# Reading a minibinder interface on a Nisaea protein

The target is a Tat pathway signal sequence domain protein from Nisaea, possibly just one domain of the full protein. Its binding site consists mostly of β-strands and mixes charged with nonpolar side chains.

Target sequence: MRFRRFPWTALAALTAIVLPLSAESADLADKRLLIELNKVEPAGADCRTTWVLNNATGMDLARLKLDLVAFDADGVVARRVGPELGPIKHEHTRVKLFDLKSIECGNVGRMLMNGVLACEIDGAEAVAPELCADSLETASRTDVPFTQ

Starting minibinder, 89 residues: GVKLPSDEAIKFASAAYDVYEKLKKLGGEDMLKGMLTIDVNNDPEEAEKIYNDMLEAIDKIVEDPEEAEEMKEELRKYYEKYKKEEEEQ

The two are predicted to dock like this:
């Protein structure tokens, strides 16, 4: 048996497989905008709603205007509102309150996020409502469902 | 991740909204800059500014000093609970 020292100067053509990690790194979890119906409570003849907004998209939103539809307990459209929820900085949580007029909370059957009416990103030249809608997640901590 | 608001933060936001609505009815809307949105979880300095601005607005808009003091005491109760909860985190 002979010991032979192997020359460590092997020229390997290191074709590094450069994976386009940016495409995989842009996974759906990195772009979340959470809108949660957190509380409903009586306010005279109205139903006061409390909303928690959590911006985990990595971008500062200058505007976020939603088209929200409230259905009554019989499933009939009872109210439709277009609240402005912005601005919302990235990694911030906002708490918003507004009243559904002339409907008791017990008669609000569910809330629908029907669409995004406006979405503006700070420092962006163009804003497409569809991009914000694709990043938007809905939740409810109440007996009133909030879905898309 | 982003920190979700505590129950005390939500209660303070609700109490602030009650005060905001009362002051708006009294014609004080111009003094209520930034009161519709409360960022109490991620920026305690902003929450404190909102609280102090609301105390000042109550004193300026509410003519009856006993009513003004009752409104401020109610708001202070919720703010103190929120602040205590934030300090424990």
């Amino acid at each position: 048996m002979r010991f032979r020292r192997f020359p460590w100067t092997a020229l390997a053509a290191l074709t590094a497989i450069v994976l386009p990690l940016s495409a995989e790194s842009a996974d759906l979890a990195d772009k979340r905008l959470l809108i949660e119906l957190n509380k409903v409570e009586p306010a005279g003849a109205d139903c006061r709603t409390t909303w928690v907004l959590n911006n985990a998209t990595g971008m500062d939103l200058a505007r976020l205007k939603l088209d929200l539809v409230a259905f009554d307990a019989d499933g009939v459209v009872a109210r439709r509102v277009g609240p402005e929820l912005g601005p919302i900085k990235h990694e911030h949580t906002r708490v918003k309150l507004f009243d559904l007029k002339s409907i008791e909370c017990g008669n609000v059957g569910r809330m629908l996020m029907n669409g995004v009416l406006a979405c503006e990103i700070d420092g962006a030249e163009a804003v497409a409502p569809e991009l914000c809608a694709d990043s938007l997640e809905t939740a409810s901590r109440t007996d009133v469902p909030f879905t898309q | 991740g982003v920190k979700l608001p505590s129950d005390e933060a939500i209660k303070f936001a609700s109490a602030a909204y009650d005060v905001y609505e009362k002051l708006k009815k009294l014609g004080g809307e111009d003094m209520l800059k930034g009161m519709l949105t409360i960022d109490v979880n991620n920026d305690p300095e902003e929450a404190e500014k909102i609280y102090n601005d609301m105390l000042e607005a109550i004193d300026k808009i509410v003519e009856d000093p006993e009513e003004a003091e009752e409104m401020k005491e109610e708001l202070r109760k919720y703010y103190e609970k929120y602040k205590k909860e934030e300090e424990e985190q």

Every structure and every effect on binding described here comes from computation, not measurement.

In the starting model, the binder's short strand runs alongside the target stretch from His92 to Val95. The binder's first helix lies against target Glu41, Arg48, Val95, Leu97 and Phe98, while its N-terminal loop reaches target Val52, Asn54 and Thr93. All mutations are in the binder, and each mutant is compared with the parent sequence, the best design up to that point.

## The first helix, the strand and the N-terminal loop

What happens when Leu4Asn, Tyr17Lys and Asp39Asn are combined?

Result: The combination is predicted to be harmful. In the parent, Leu4 grazes target Arg141, Tyr17 rests against target Arg48, Leu97 and Phe98, and Asp39 hydrogen-bonds to target His92. The mutant cannot be placed reliably. Trading an aromatic ring for a positive charge beside an arginine is one possible cause.

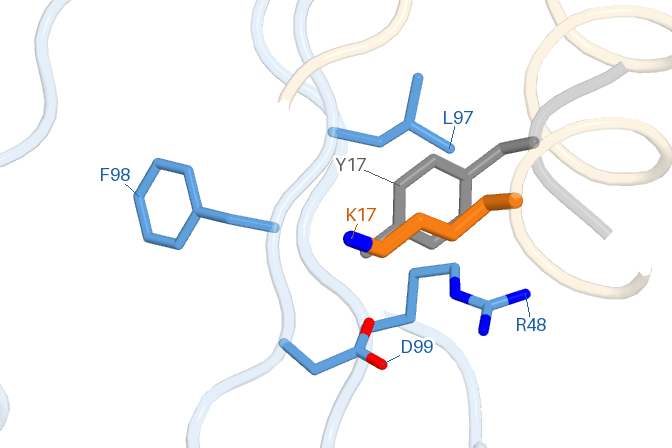
Tyr17Lys near target Arg48, Leu97, Phe98 and Asp99, with the old side chain gray, the new one orange and the target's residues blue. In every panel, a dashed line is a polar contact in that particular model; only those that persist from model to model count as bonds in the text.

How does Thr37Ser, in the strand, fare alone?

Result: It is predicted to be harmless, with no clear gain. Threonine leans on target Arg94, whereas serine hydrogen-bonds to it and also touches target Lys96. The methyl group seems dispensable, and the parent is kept.

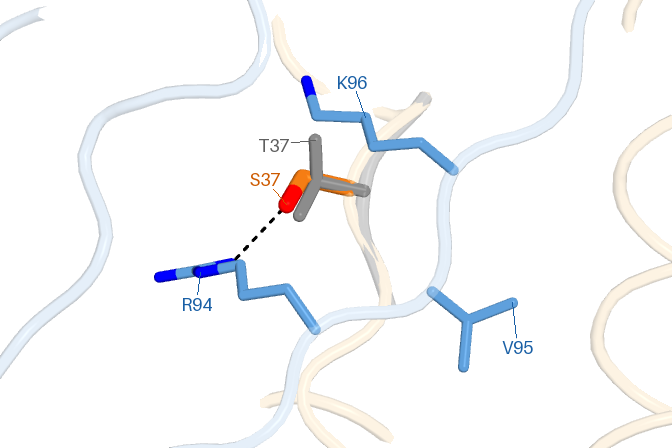
Thr37Ser beside target Arg94, Val95 and Lys96.

What do Pro5Tyr, Ile10Tyr and Asp18Ser do together?

Result: They are predicted to be harmful. Pro5 and Ile10 normally cover target Val52 and Val95, respectively, and Asp18 forms a salt bridge with target Arg48. No dependable complex emerges. Tyrosines may crowd the valine patch, and serine cannot supply the lost charge.

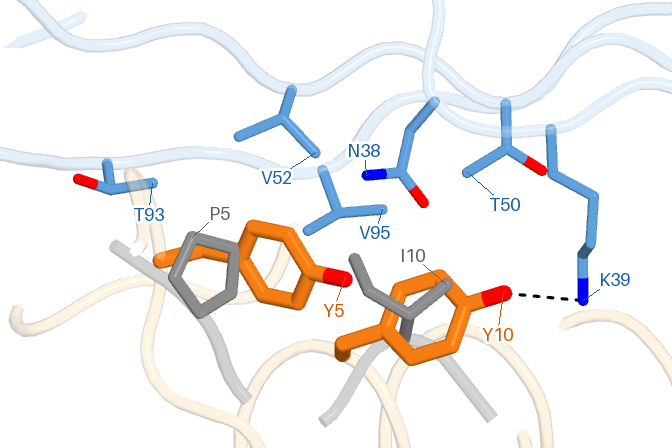
Pro5Tyr and Ile10Tyr among target residues including Thr50, Val52, Thr93 and Val95.

What if Thr37Ser is joined by Ser14Asn and Ile38Tyr?

Result: A harmful effect is predicted. The parent's Ser14 hydrogen-bonds to target Glu41, and its Ile38 pairs backbone to backbone with target Val95. The mutant's position is uncertain. Since Thr37Ser alone is tolerated, suspicion falls on the other mutations, perhaps on a bulky ring disturbing the paired strands.

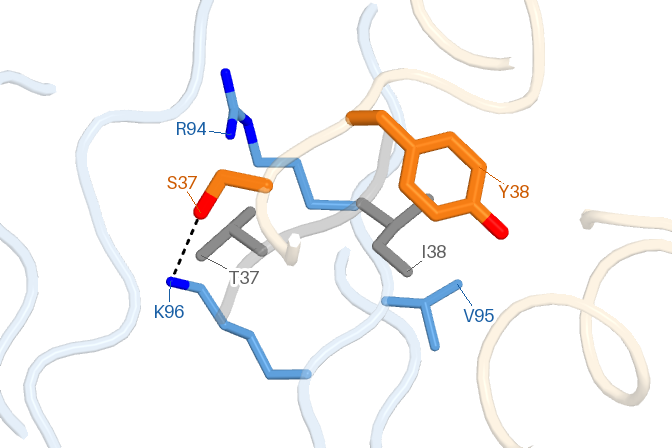
Thr37Ser and Ile38Tyr next to target Arg94, Val95 and Lys96.

What follows from Glu21Lys, a charge reversal on the first helix?

Result: This mutation is predicted to be helpful. Glutamate only brushes target Arg48, while lysine forms a salt bridge with target Asp99. That pairing apparently outweighs the nearby positive charges of target Arg48 and Lys101. The mutant becomes the parent sequence.

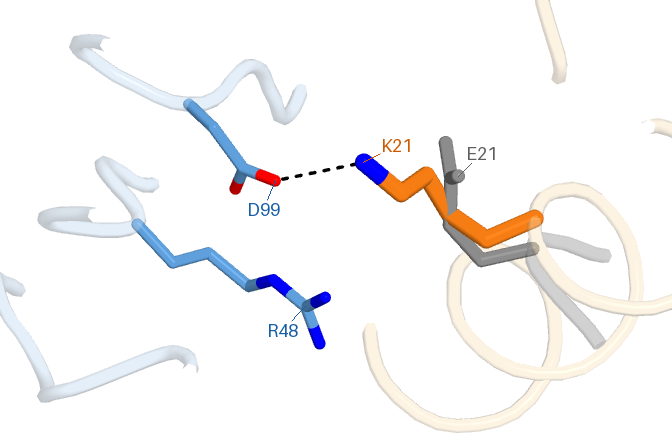
Glu21Lys with target Arg48 and Asp99.

How does the new parent respond to Ile10Val, Ala13Gly and Asp43Ile?

Result: The set is predicted to be very harmful. Before mutation, Ile10 contacts target Thr50 and Val95, Ala13 also meets that valine, and Asp43 lies at the fringe of target His92. Afterward, no trustworthy arrangement is found. Smaller side chains may leave the valine poorly covered, and glycine tends to loosen helices.

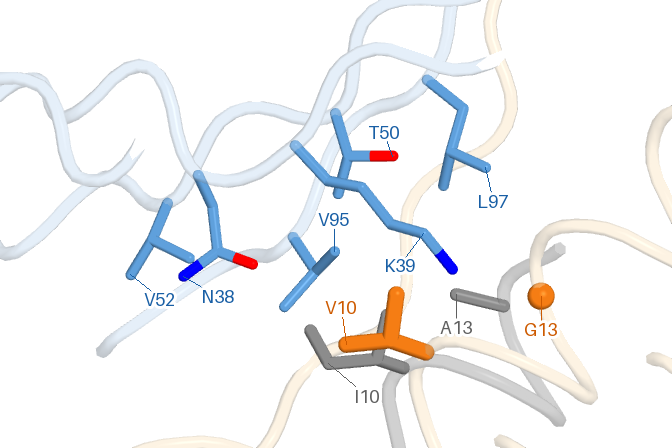
Ile10Val and Ala13Gly near target residues including Thr50, Val52, Val95 and Leu97.

## The strand and its neighbors

What does Thr37Ser do now that Lys21 is present?

Result: Again it is predicted to be harmless and essentially neutral. Threonine's contact with target Lys96 gives way to a serine hydrogen bond with target Arg94. Binder Tyr17 also gains contact with target Phe98 and a hydrogen bond to the backbone of target Asp99. These additions bring no clear advantage, so the parent stays.

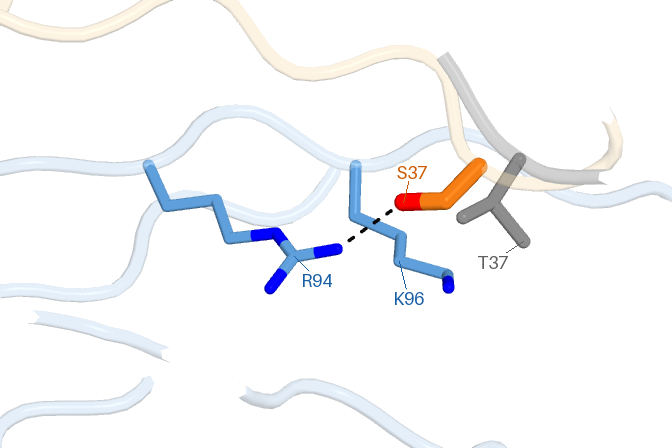
Thr37Ser with target Arg94 and Lys96.

And if Thr37Ser is flanked by Leu36Asn and Ile38Val?

Result: Together they are predicted to be helpful, and all are carried forward. Leu36 has no lasting target contact, but Asn36 makes a backbone hydrogen bond with target Leu97. Val38 pairs likewise with target Val95, which Ile38 hardly reaches in this parent. Ser37 hydrogen-bonds to target Arg94 while touching target Lys96.

Elsewhere, binder Tyr17 makes the same gains as with Thr37Ser alone, binder Asn41 bonds to the backbone of target Thr93, and binder Pro5 leaves that threonine. Because serine alone is neutral, the benefit plausibly comes from more extensive strand pairing, although neither flanking mutation is isolated.

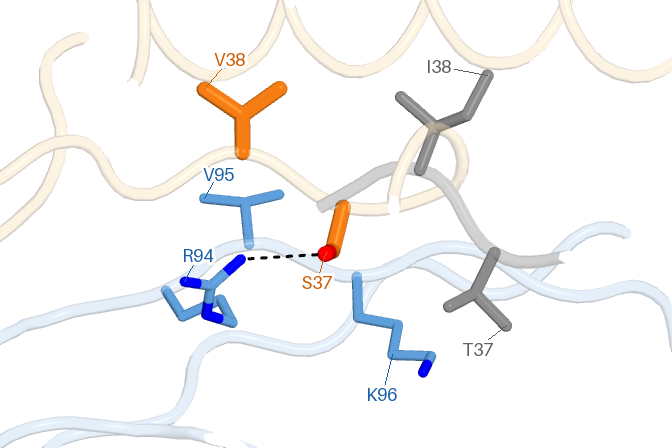
Thr37Ser and Ile38Val by target Arg94, Val95 and Lys96, with the old binder overlaid on the new pose.

What is the effect of Asp18Glu, Val38Ala and Asp39Ile?

Result: The prediction is that they are strongly harmful. The parent has salt bridges from Asp18 to target Arg48 and from Asp39 to target Arg94, plus Val38's pairing with target Val95. The mutant has no credible docked position. Glutamate keeps its charge but changes its reach, alanine favors strands less than valine does, and isoleucine cannot form a salt bridge. Any of these could matter.

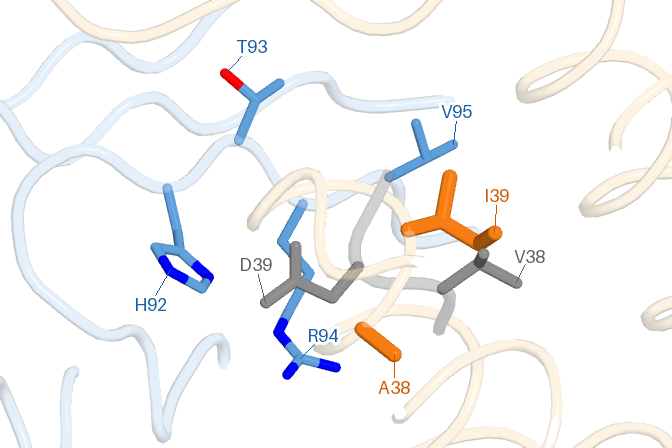
Val38Ala and Asp39Ile overlaid on the parent's pose, along target His92, Thr93, Arg94 and Val95.

Where do Leu4Phe, Ser14His and Ser37Val lead?

Result: This mutant is predicted to be very harmful to binding. Leu4 only skims target Arg141, as Ser14 does target Glu41 and Leu97, while Ser37 hydrogen-bonds to target Arg94. Modelling fails to settle on a complex. Valine lacks the hydroxyl for that bond, and the new rings may be hard to accommodate.

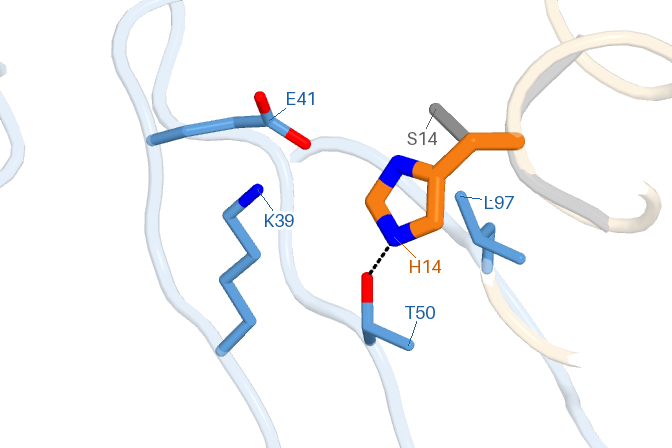
Ser14His near target Lys39, Glu41, Thr50 and Leu97.

What about Asp18Phe, Val38Lys and Val40Lys?

Result: These are predicted to be severely harmful. In the parent, Asp18 pairs with target Arg48, and Val38 and Val40 bond to the backbones of target Val95 and Thr93, with Val40 also nestling against both residues. The mutant's placement is unreliable. Removing an acid and adding lysines probably suits neither the target's arginines nor its nonpolar patch.

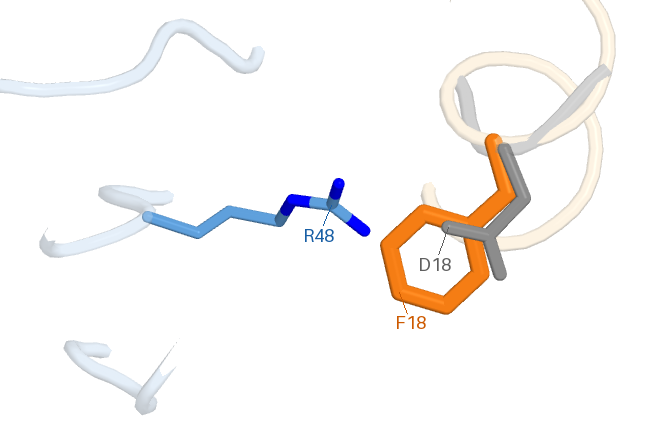
Asp18Phe overlaid on the parent's pose beside target Arg48.

How do Ser14Asn, Val40Leu and Ala57Ser perform as a group?

Result: They are predicted to be very helpful, giving a new parent sequence. Where Ser14 makes only glancing contact, Asn14 hydrogen-bonds to target Glu41 and Arg48 and rests on target Leu97. Leu40 preserves valine's backbone bond to target Thr93 and its contacts with target Thr93 and Val95. Position 57, in the second helix, stays clear of the target. Binder Ala13 loses touch with target Val95, and binder Asp43 loses a salt bridge to target Lys89.

An amide can both donate and accept hydrogen bonds, which suits a spot between an acid and a base. Still, Asn14 cannot take sole credit, and it also appears in the earlier harmful mutant carrying Ile38Tyr.

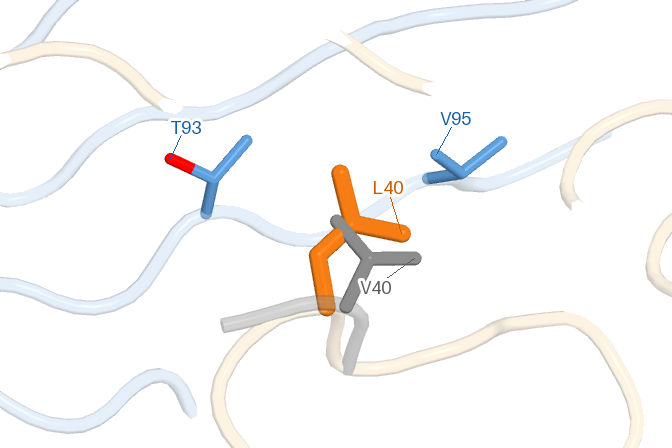
Val40Leu against target Thr93 and Val95.

## The rim and the center of the interface

What comes of Ala16Leu in the first helix, with Glu29Asp and Gly34Asn in the following loop?

Result: The trio is predicted to be harmful. None of the original residues holds a steady contact with the target, and of the replacements only Asn34 does, with target Pro87. Binder Lys3, Lys33 and Asn41 gain contacts with target Thr93, Lys96 and Glu91, respectively. The contacts therefore do not explain the decline.

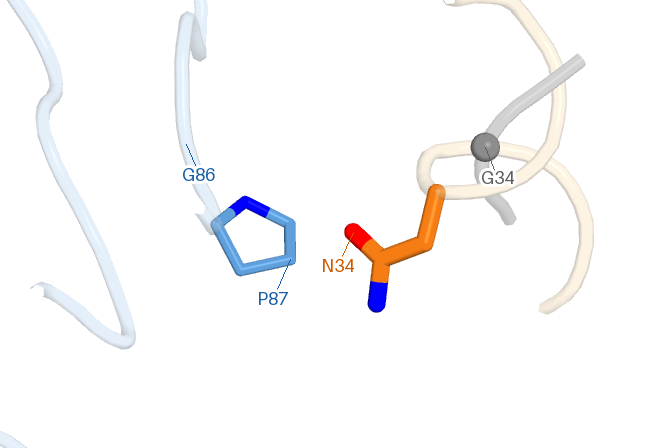
Gly34Asn near target Gly86 and Pro87.

How does the single loop mutation Lys33Val turn out?

Result: It is predicted to be highly harmful. Lys33 has no persistent target partner, yet the valine mutant cannot be docked with any certainty. Contacts offer no explanation, though a β-branched residue might reshape the loop leading into the strand.

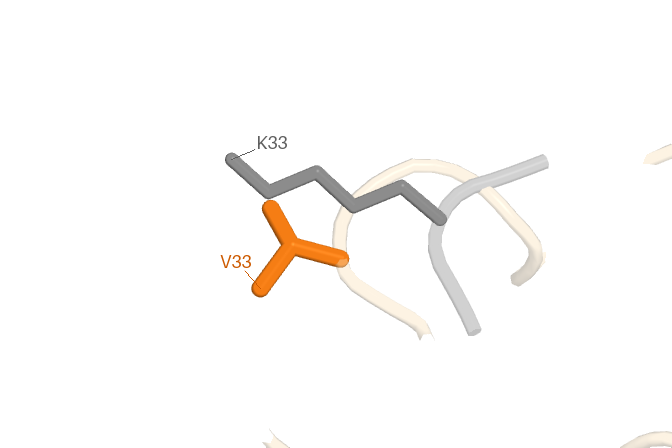
Lys33Val overlaid on the parent's pose, with no target residue close enough to draw.

What happens with Asp18Gly, Val38Ala and Asp39Tyr?

Result: A very harmful effect is predicted, and no convincing complex forms. The mutations remove the acids that pair with target Arg48 and Arg94, and shrink the residue that bonds to the backbone of target Val95. Lost charge pairing and a less stable strand are both plausible causes.

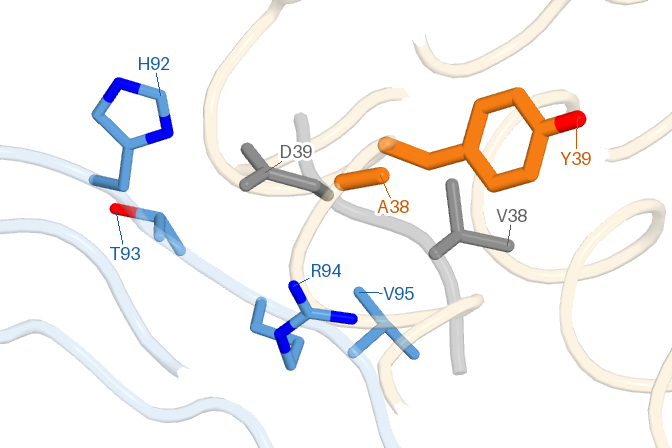
Val38Ala and Asp39Tyr overlaid on the parent's pose, along target His92, Thr93, Arg94 and Val95.

What do Pro5Leu, Asp18Asn and Asp39Asn produce?

Result: They too are predicted to be very harmful, leaving the binding arrangement unresolved. The parent's Pro5 sits on target Val52 and Val95, and its aspartates pair with target Arg48 and Arg94. Asparagine keeps aspartate's shape without its charge, suggesting that charge matters, but the loss of proline could also be responsible.

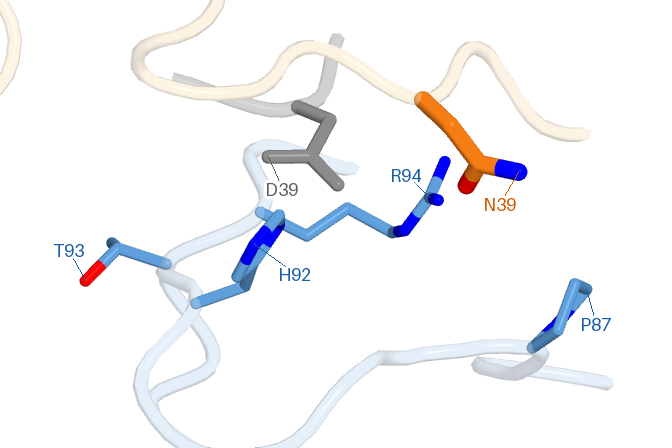
Asp39Asn overlaid on the parent's pose near target Pro87, His92, Thr93 and Arg94.

How does Leu26Lys, late in the first helix, affect the design?

Result: It is predicted to be strongly harmful. Neither side chain engages the target. Binder Ala13 regains target Val95, and binder Asn41 shifts its hydrogen bond from the backbone of target Thr93 to that of target Glu91. These small changes hardly account for the outcome; leucine may instead support the binder's own fold.

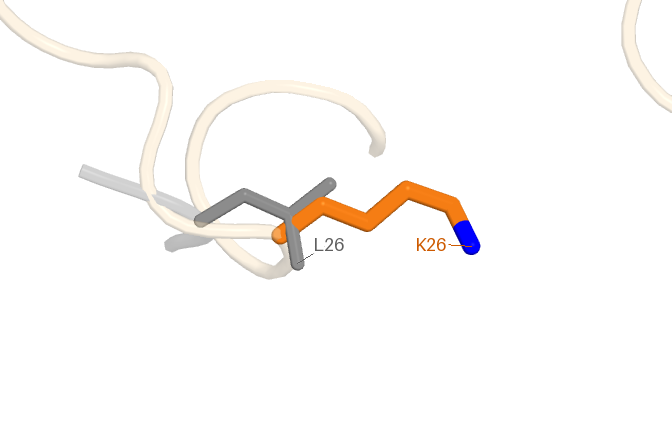
Leu26Lys, with no target residue within drawing range.

What does Ala16Leu do by itself?

Result: Alone, it is predicted to be very harmful. Neither alanine nor leucine maintains contact with the target, so the interface gives no reason. The larger side chain may strain the binder's internal packing, which would also fit the milder decline of the earlier mutant containing it.

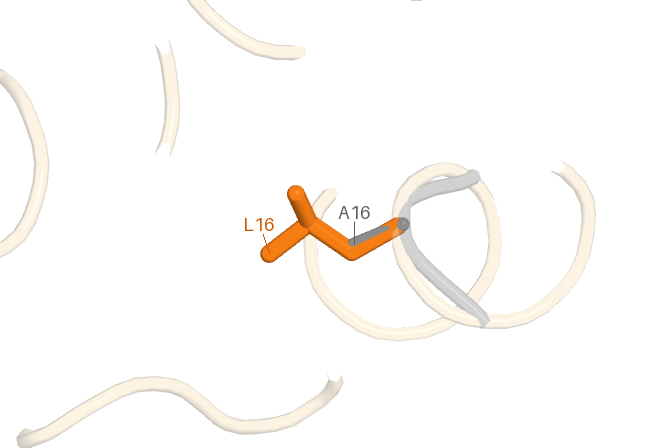
Ala16Leu, with no target residue near enough to show.

## What the target wants from a binder

The best design carries Ser14Asn, Glu21Lys, Leu36Asn, Thr37Ser, Ile38Val, Val40Leu and Ala57Ser. It is predicted to be far better than the starting binder, and its interface is modelled with confidence.

Final sequence: GVKLPSDEAIKFANAAYDVYKKLKKLGGEDMLKGMNSVDLNNDPEEAEKIYNDMLESIDKIVEDPEEAEEMKEELRKYYEKYKKEEEEQ

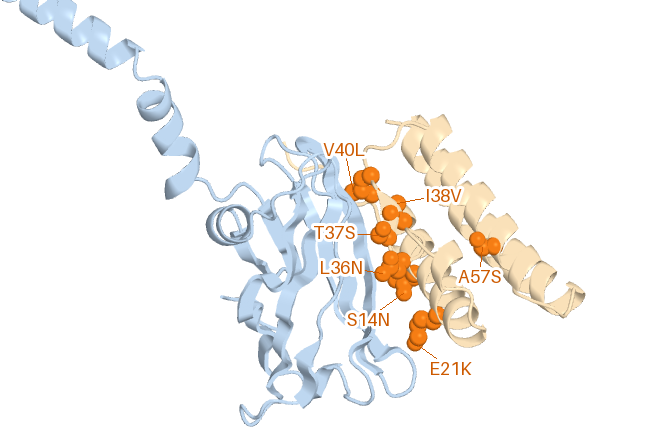
The final complex, with the target pale blue, the binder pale orange and side chains that differ from the start as orange spheres.

The predictions favor a binder that pairs its backbone with the target's strand, here through Asn36, Val38 and Leu40 opposite target Leu97, Val95 and Thr93. Positions 38 and 40 appear to suit medium-sized aliphatic side chains. Position 37 accepts serine or threonine, and Asp39 supplies an acid for target His92 and Arg94.

On the helix, the favored pattern is an amide at 14 between target Glu41 and Arg48, an aromatic ring at 17 over target Leu97 and Phe98, an acid at 18 for target Arg48, and a lysine at 21 for target Asp99. Of these, only the lysine's benefit is shown in isolation. In the N-terminal loop, Val2 and Pro5 provide compact nonpolar cover for target Leu34, Val52 and Val95.

The predictions disfavor mutants that replace Asp18 or Asp39, put bulky rings at 5, 10 or 38, or add lysines at 38 and 40, although all that evidence comes from combined mutations. They also favor keeping Ala16, Leu26 and Lys33: none steadily touches the target, yet the single substitution tried at each carries a large predicted cost.